# Design review: a minibinder against ribosomal protein uL22

The target is uL22, a protein of the large ribosomal subunit of Mycoplasmopsis pulmonis. The site spans an N-terminal strand, the helix beside it and nearby strands carrying basic side chains.

Target sequence: MEVRALLKTVRVSSKKASLVANLFRHQSTANAISILKNTNKKSAPIFLKILNSAISNAVNNHGLDASKLYVSNVMVNEGPTLKRFQPHSQGRATRILKRTSHLSVMVSER

Starting binder, 85 residues: SDYIPIRLFQEKGGKKRDLTIHIAKDIFEDDEDASEEEKNEYLKALFKYAVKDAVKAGFDEKFVKKILVKKFKKYFKNFKYSEDD

Structure prediction before any mutation:
């Protein structure tokens, strides 16, 4: 059984978040927590919150054994882009694109 | 930063579907001076993405929209929703 947690719209590039996702995909949940706590990257604490949500749902809502849980998948997708105009002191507005990512963590029993 | 957890749980035909969607409360932290239109367009895009992902996960669209509209209106004052969107 696969339990999912999804985080919409984080201000982290999908490329940078994918590098962190690769560190803990397929690890036991205990190892994944340790990896994320010791990774000094912006997306690591974000992934840790999602992972804890998925574990809590698996244990509390479905009665799964926490000692058997592993990260069956981690997905990083581009999310919606916030389009902004920022006034420029030289008389022209600048279009700024603020990109976001959708992060997903899935856990299963082994 | 703080997140709004939106839990979707549905059991139908003996199959359980459990999905939690987390949305940042500070989504406009660096963009508080954005126009109301800019903020609402982004919130509508986010809403559509969240519905699409839940439907792909097997949830009933009407069920998902009902829950998400309620949560978005509670936490995002700029959110304007129409059934025609």
């Amino acid at each position: 059984m696969e339990v999912r947690a999804l985080l919409k719209t984080v201000r982290v590039s999908s490329k940078k978040a994918s590098l962190v996702a690769n560190l803990f995909r397929h690890q036991s949940t205990a190892n994944a927590i340790s990896i994320l706590k010791n990774t000094n990257k912006k997306s690591a604490p974000i992934f840790l919150k999602i992972l804890n949500s998925a574990i809590s749902n698996a244990v509390n809502n479905h009665g799964l054994d926490a000692s058997k849980l592993y990260v069956s998948n981690v997905m990083v997708n581009e999310g919606p882009t916030l389009k902004r105009f920022q006034p420029h002191s030289q008389g022209r507005a600048t279009r700024i694109l603020k990109r976001t990512s959708h992060l997903s963590v899935m856990v299963s029993e082994r | 930063s703080d997140y709004i957890p939106i839990r979707l749980f549905q059991e139908k035909g003996g199959k359980k579907r459990d999905l939690t969607i987390h949305i940042a409360k500070d989504i406009f932290e660096d963009d508080e001076d954005a126009s109301e239109e800019e903020k609402n367009e982004y919130l509508k895009a986010l809403f559509k993405y969240a519905v699409k992902d839940a439907v792909k996960a097997g949830f009933d669209e009407k069920f998902v929209k009902k829950i998400l509209v309620k949560k978005f209106k509670k936490y995002f004052k700029n959110f304007k929703y129409s059934e025609d969107d």

The binder's second strand pairs with the target backbone at Leu6 and Lys8. Its first strand reaches the target helix, while its loop and first helix cover a surface extending to target Leu82 and Arg84. All structures and binding effects here are computed predictions, with none measured in a laboratory. Each variant is compared with the parent sequence, meaning the best design up to that point.

## p.His22Ala

With p.His22Ala, the binder is predicted to hold the target less tightly. On the second strand, His22 pairs with the backbone of target Leu6 and Lys8, rests against Leu7 and hydrogen-bonds to Ser53. The alanine variant cannot be placed reliably, suggesting that the side chain matters alongside the backbone pairing. His22 stays.

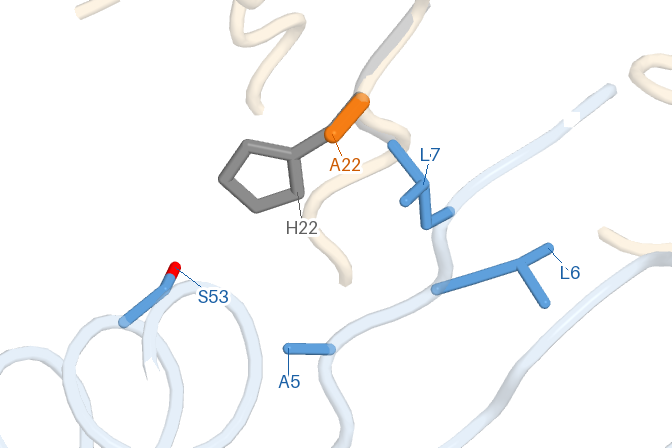
The p.His22Ala variant laid onto the parent's pose, with the old side chain gray, the new one orange, and target Ala5, Leu6, Leu7 and Ser53 blue. Here and below, any dashes link polar atoms that lie close in one sampled model; some don't hold up in repeat predictions, and the text doesn't count them.

## p.Asp18Gly

For p.Asp18Gly, the computed result is a loss of binding relative to the parent sequence. Asp18, earlier on the same strand, touches and hydrogen-bonds to target His62. With glycine, no dependable bound arrangement emerges. Removing the polar side chain and loosening the strand could both contribute, and the change is dropped.

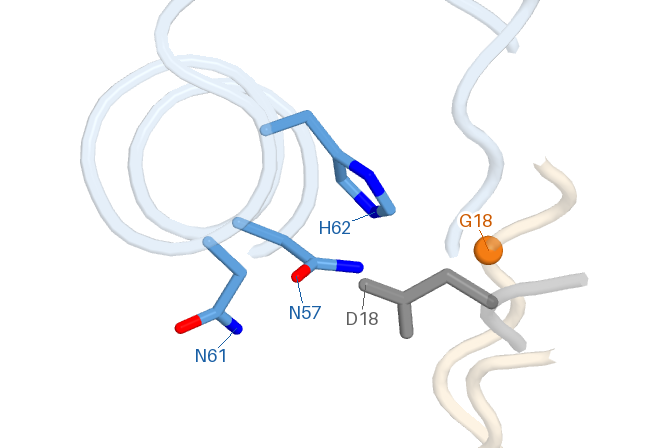
The p.Asp18Gly change beside target Asn57, Asn61 and His62.

## p.Tyr49Ser

In the p.Tyr49Ser variant, modelled binding is stronger than in the parent sequence. Tyr49, on the binder's first helix, lies against target Gly79, Pro80 and His102. Serine trades these contacts for a hydrogen bond to target Lys8, so a small polar group may fit better than a ring. The gain comes although binder Asp31 and Glu38 lose salt bridges to target Arg11 and Arg84, respectively. Ser49 is carried forward.

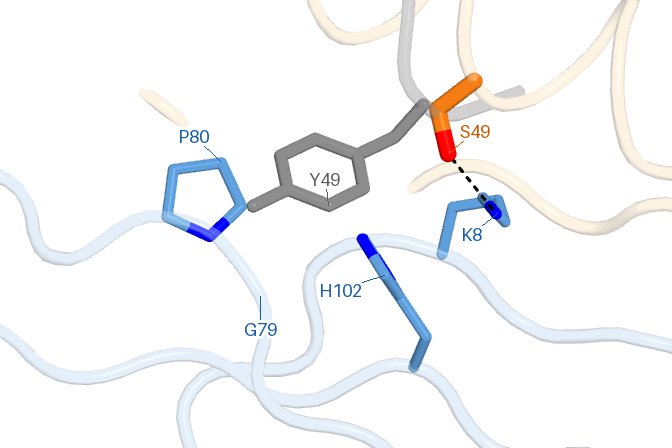
The p.Tyr49Ser change with target Lys8, Gly79, Pro80 and His102.

## p.Tyr3Asp

The predicted effect of p.Tyr3Asp on binding is about neutral. Tyr3, on the first strand, contacts target Leu7 and Lys49. Aspartate gives up Leu7 but adds a salt bridge to Lys49, and the charge pairing plausibly offsets the lost nonpolar contact. The parent sequence keeps Tyr3.

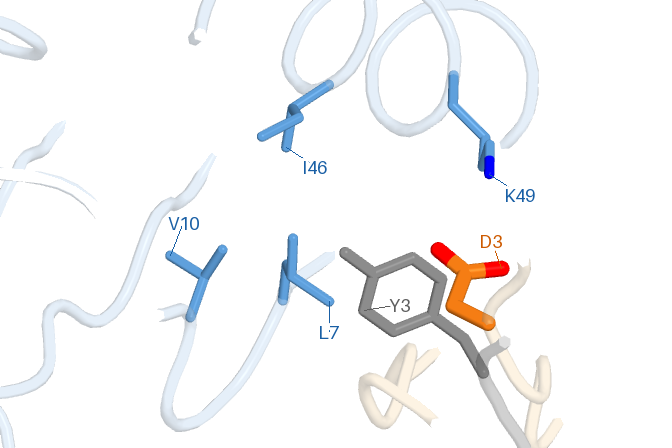
The p.Tyr3Asp change near target Leu7, Val10, Ile46 and Lys49.

## p.Thr20Ala

Within the binder, p.Thr20Ala decreases predicted affinity. This second-strand position keeps its backbone bond to target Leu6 and now touches Ala5, but loses its hydrogen bond to Asn57. Binder Ile21 also loses contact with target Leu6 and Lys8. Threonine's hydroxyl and its preference for strands may both help, and it is retained.

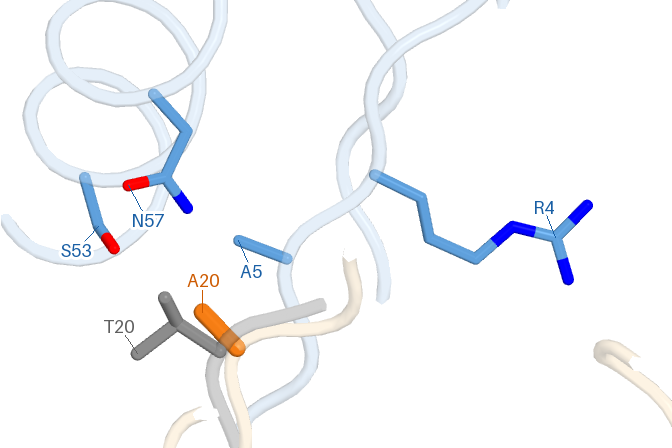
The p.Thr20Ala change with target Arg4, Ala5, Ser53 and Asn57.

## p.Thr20Tyr

Introduced into this binder, p.Thr20Tyr is a predicted setback for binding. Threonine bonds to target Leu6 and Asn57, whereas the tyrosine variant has no trustworthy placement. Tyrosine also has a hydroxyl, but its long ring probably cannot put it where threonine does. Thr20 stays.

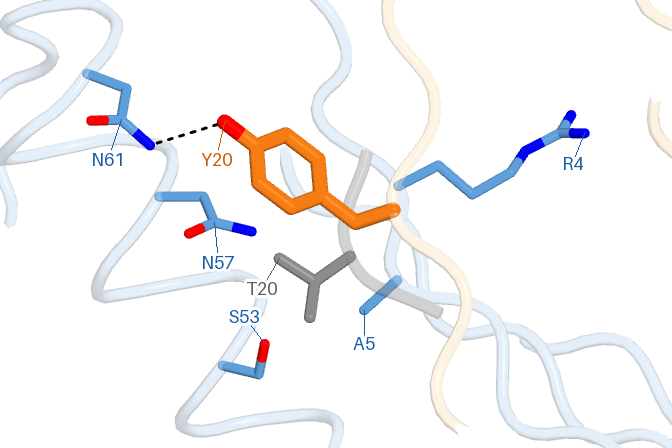
The p.Thr20Tyr change among target Arg4, Ala5, Ser53, Asn57 and Asn61.

## p.Asp18Leu

With p.Asp18Leu, the binder is expected to bind less tightly. In the current parent sequence, Asp18 touches target Asn57 and hydrogen-bonds to Asn61 and His62. Leucine has a similar branched shape but no polar group, which may explain why its complex is uncertain. The change is set aside.

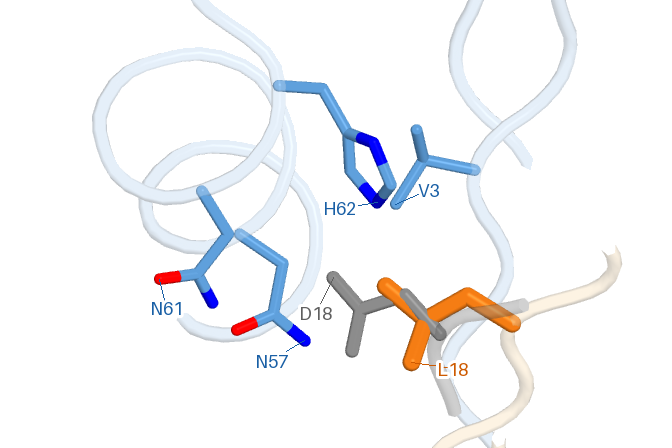
The p.Asp18Leu change near target Val3, Asn57, Asn61 and His62.

## p.His22Trp

For p.His22Trp, the computed result is a gain in binding over the parent sequence. Tryptophan preserves the backbone pairing with target Leu6 and Lys8 and the contacts with Leu7 and Ile50. It also reaches target Lys49 and Ser53, hydrogen-bonding to the serine. The larger ring seems to fill the space between the target's strand and helix more fully. Trp22 is carried forward.

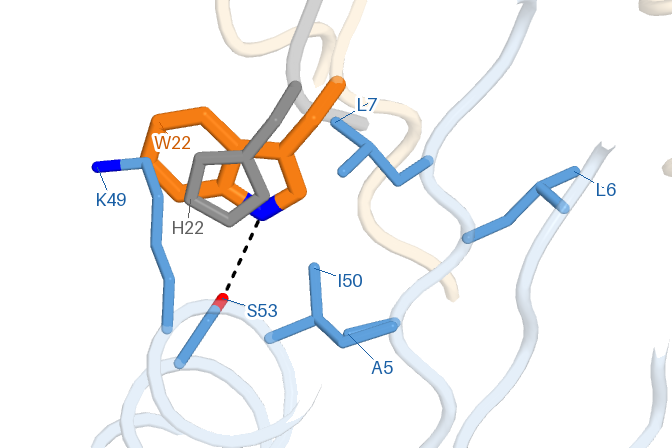
The p.His22Trp change with target Leu6, Leu7, Lys49, Ile50 and Ser53.

## p.Ser49Phe

In the p.Ser49Phe variant, predicted binding is far weaker than in the parent sequence. Phenylalanine's side chain cannot reproduce serine's hydrogen bond to target Lys8, and the binder's position becomes unclear. Together with the tyrosine comparison, this suggests that aromatic bulk is poorly suited to this helix position. Ser49 stays.

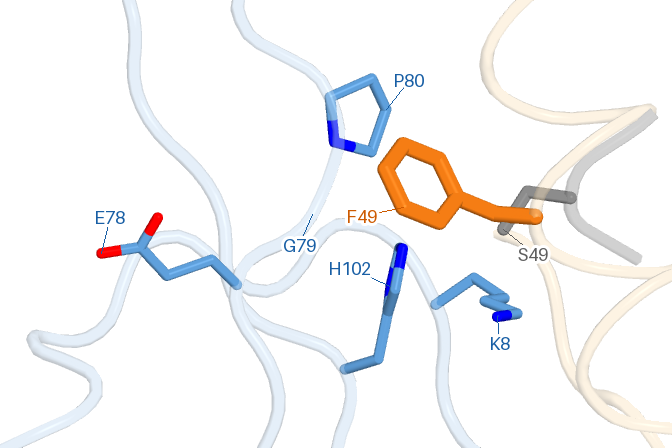
The p.Ser49Phe change near target Lys8, Glu78, Gly79, Pro80 and His102.

## p.Phe9Ser

The predicted effect of p.Phe9Ser on binding is strongly unfavorable. Phe9, on the first strand, leans on target His62, while serine makes no lasting target contact. New contacts elsewhere, including a hydrogen bond from binder Arg7 to target Asn57, do not compensate. The ring probably helps cover this end of the target helix, and it is kept.

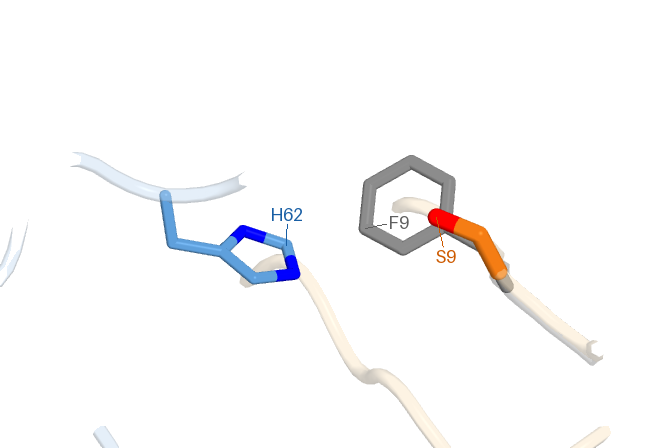
The p.Phe9Ser change beside target His62.

## p.Trp22Ser

Within the binder, p.Trp22Ser greatly decreases computed affinity. Serine retains the backbone pairing and the contact with target Leu7, but loses Lys49, Ile50 and Ser53 on the target helix. Because the pairing survives, the result points to the ring's reach across to that helix as the missing contribution. Trp22 remains.

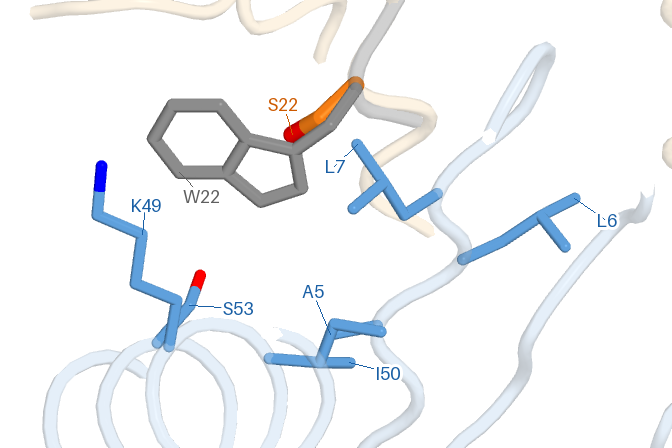
The p.Trp22Ser change with target Leu6, Leu7, Lys49, Ile50 and Ser53.

## p.Lys16Ala

Introduced into the second strand, p.Lys16Ala is a setback for modelled binding. Both lysine and alanine touch target Met1, so the contacts do not explain the difference. The parent sequence keeps Lys16.

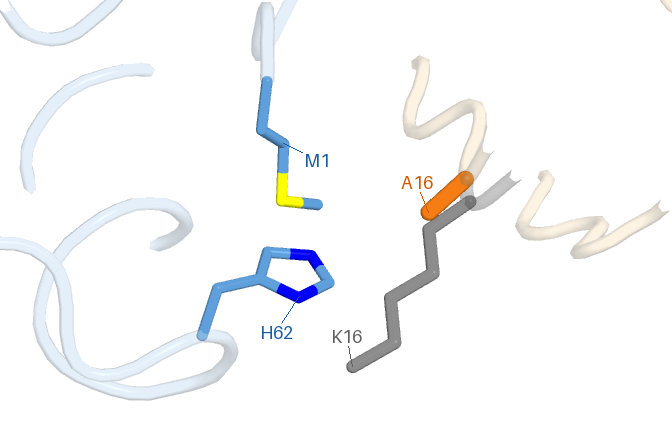
The p.Lys16Ala change near target Met1 and His62.

## p.Asp18His

With p.Asp18His, the binder is predicted to bind much less tightly. Here Asp18 contacts target Val3, pairs with the backbone of Arg4 and hydrogen-bonds to His62. Histidine instead touches target Asn61 and bonds through its backbone to Asn57. Binder Thr20 also loses its backbone bond to target Arg4, and binder Phe9 leaves target His62, suggesting that this end of the interface shifts. Asp18 stays.

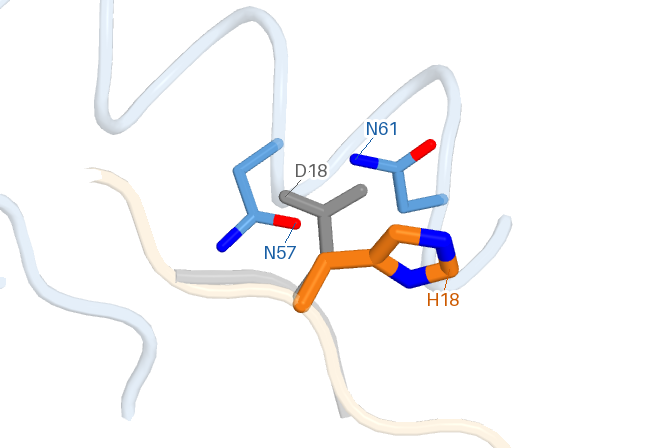
The p.Asp18His change with target Asn57 and Asn61, the parent laid onto the variant's pose.

## p.Asp18Gln

For p.Asp18Gln, the computed result is a large loss of binding relative to the parent sequence. No reliable complex is available to compare with aspartate's contacts at target Val3, Arg4 and His62. Glutamine can hydrogen-bond but is longer and uncharged, so polarity alone seems insufficient. The change is dropped.

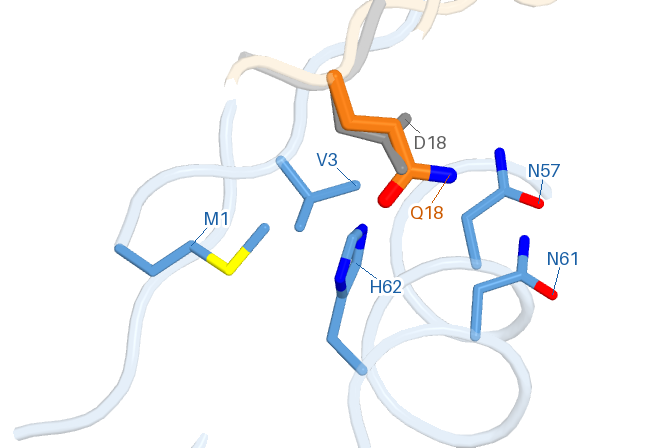
The p.Asp18Gln variant laid onto the parent's pose, near target Met1, Val3, Asn57, Asn61 and His62.

## p.Ala57Glu

In the p.Ala57Glu variant, modelled binding is stronger than in the parent sequence. Ala57, on the binder's first helix, already touches target Arg4. Glutamate keeps that contact and adds a salt bridge, the likely source of the gain. Elsewhere, binder Asp18 gains a hydrogen bond to target Asn57, and binder Phe9 moves from target His62 to Asn61. Glu57 is carried forward.

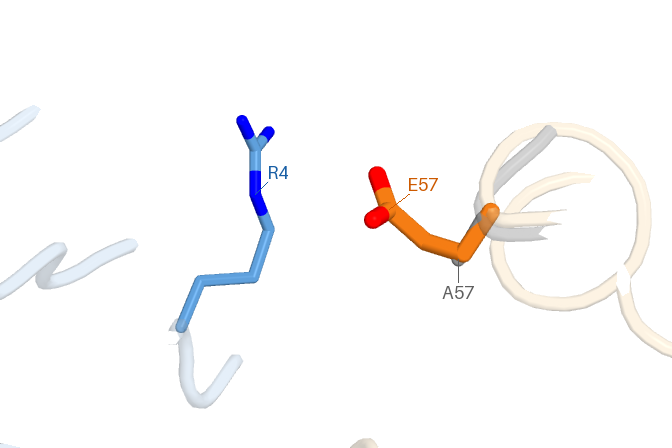
The p.Ala57Glu change beside target Arg4, the parent laid onto the variant's pose.

## p.Ala24Gln

The predicted effect of p.Ala24Gln on binding is unfavorable. Ala24, on the second strand, only grazes target Lys8 and Thr9. Glutamine extends toward target Val10 and Arg11 without engaging them firmly, while binder Ile23 and Asp33 lose contact with target Lys8 and Arg84, respectively. The extra length may unsettle its neighbors. Ala24 stays.

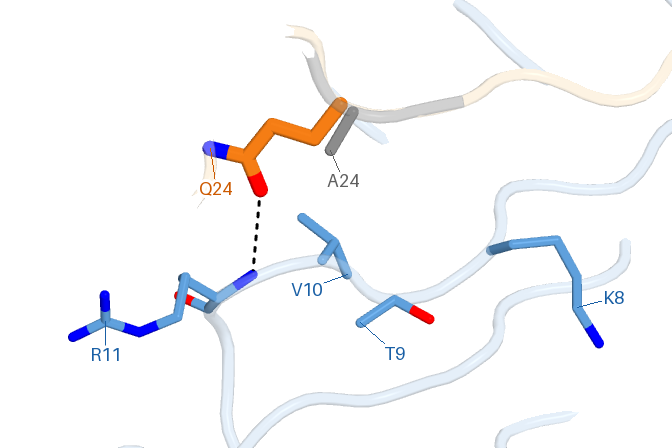
The p.Ala24Gln change near target Lys8, Thr9, Val10 and Arg11.

## p.Ile23Asn

Within the binder, p.Ile23Asn sharply decreases predicted affinity. Ile23, also on the second strand, sits against target Lys8, which asparagine hardly reaches. A branched nonpolar residue plausibly suits the lysine's hydrocarbon stem and supports the binder's strand better than a short amide does. Ile23 is retained.

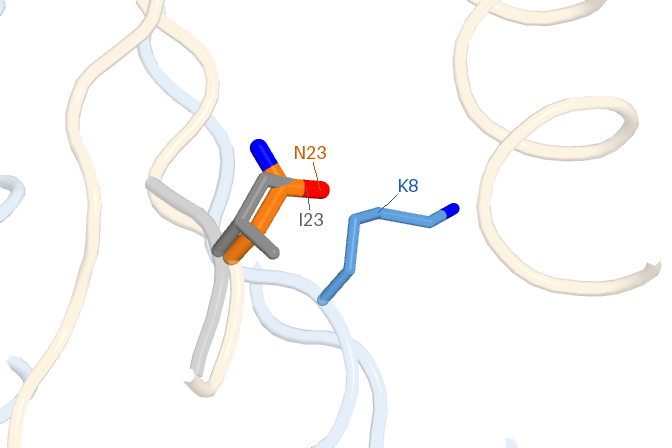
The p.Ile23Asn change beside target Lys8.

## p.Glu57Phe

Introduced into this binder, p.Glu57Phe is an expected setback for binding. Phenylalanine still lies against target Arg4 and adds contact with Met106, but the salt bridge disappears. As in the alanine comparison, charge pairing appears more valuable here than nonpolar contact. Glu57 stays.

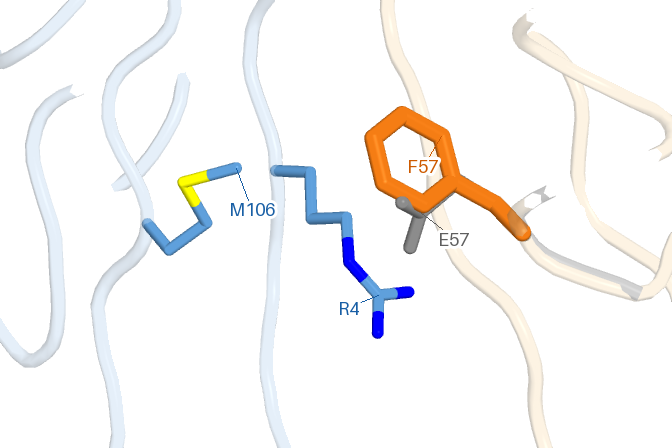
The p.Glu57Phe change with target Arg4 and Met106, the parent laid onto the variant's pose.

## p.Tyr3Phe

With p.Tyr3Phe, the binder is predicted to bind about as tightly as before. Both rings contact target Leu7, Ile46 and Lys49, so the tyrosine hydroxyl seems dispensable. The parent sequence is unchanged.

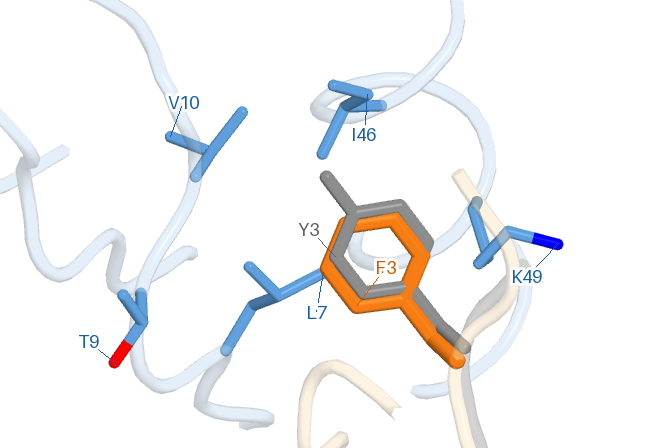
The p.Tyr3Phe change among target Leu7, Thr9, Val10, Ile46 and Lys49.

## The best design: p.His22Trp/p.Tyr49Ser/p.Ala57Glu

The best design combines the three retained changes. It is predicted to bind far better than the starting binder, and its interface is modelled with confidence.

Final sequence: SDYIPIRLFQEKGGKKRDLTIWIAKDIFEDDEDASEEEKNEYLKALFKSAVKDAVKEGFDEKFVKKILVKKFKKYFKNFKYSEDD

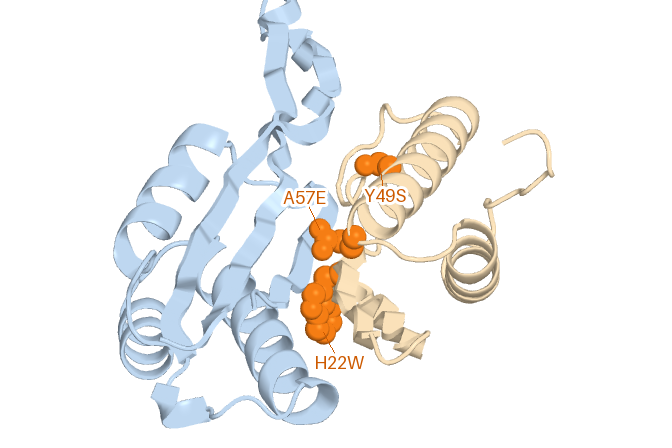
The whole complex, with the target pale blue, the binder pale orange and the side chains of p.His22Trp/p.Tyr49Ser/p.Ala57Glu as orange spheres.

## What this target wants from a binder

The predictions favor a binder strand paired with target Leu6 and Lys8, whose side chains reach across to the target helix. On that strand they favor tryptophan at 22, facing target Lys49 and Ser53, threonine at 20 for target Asn57, and aspartate at 18 for target Asn57, Asn61 and His62. Binder Phe9 covers the end of that helix, and nonpolar Ile23 meets target Lys8.

On the binder helix, the favored residues are a small polar serine at 49 for target Lys8 and an acidic glutamate at 57 for target Arg4. Binder Asp31, Glu38 and Asp53 also form salt bridges, though no variant tests them. Binder position 3 is tolerant, accepting tyrosine, phenylalanine or aspartate.

The predictions disfavor small residues at binder positions 9 and 22, aromatic rings at 20, 49 and 57, alanine at 16 or 20, asparagine at 23 and glutamine at 24. They also favor leaving binder Asp18 alone, since glycine, leucine, histidine and glutamine all fall short there.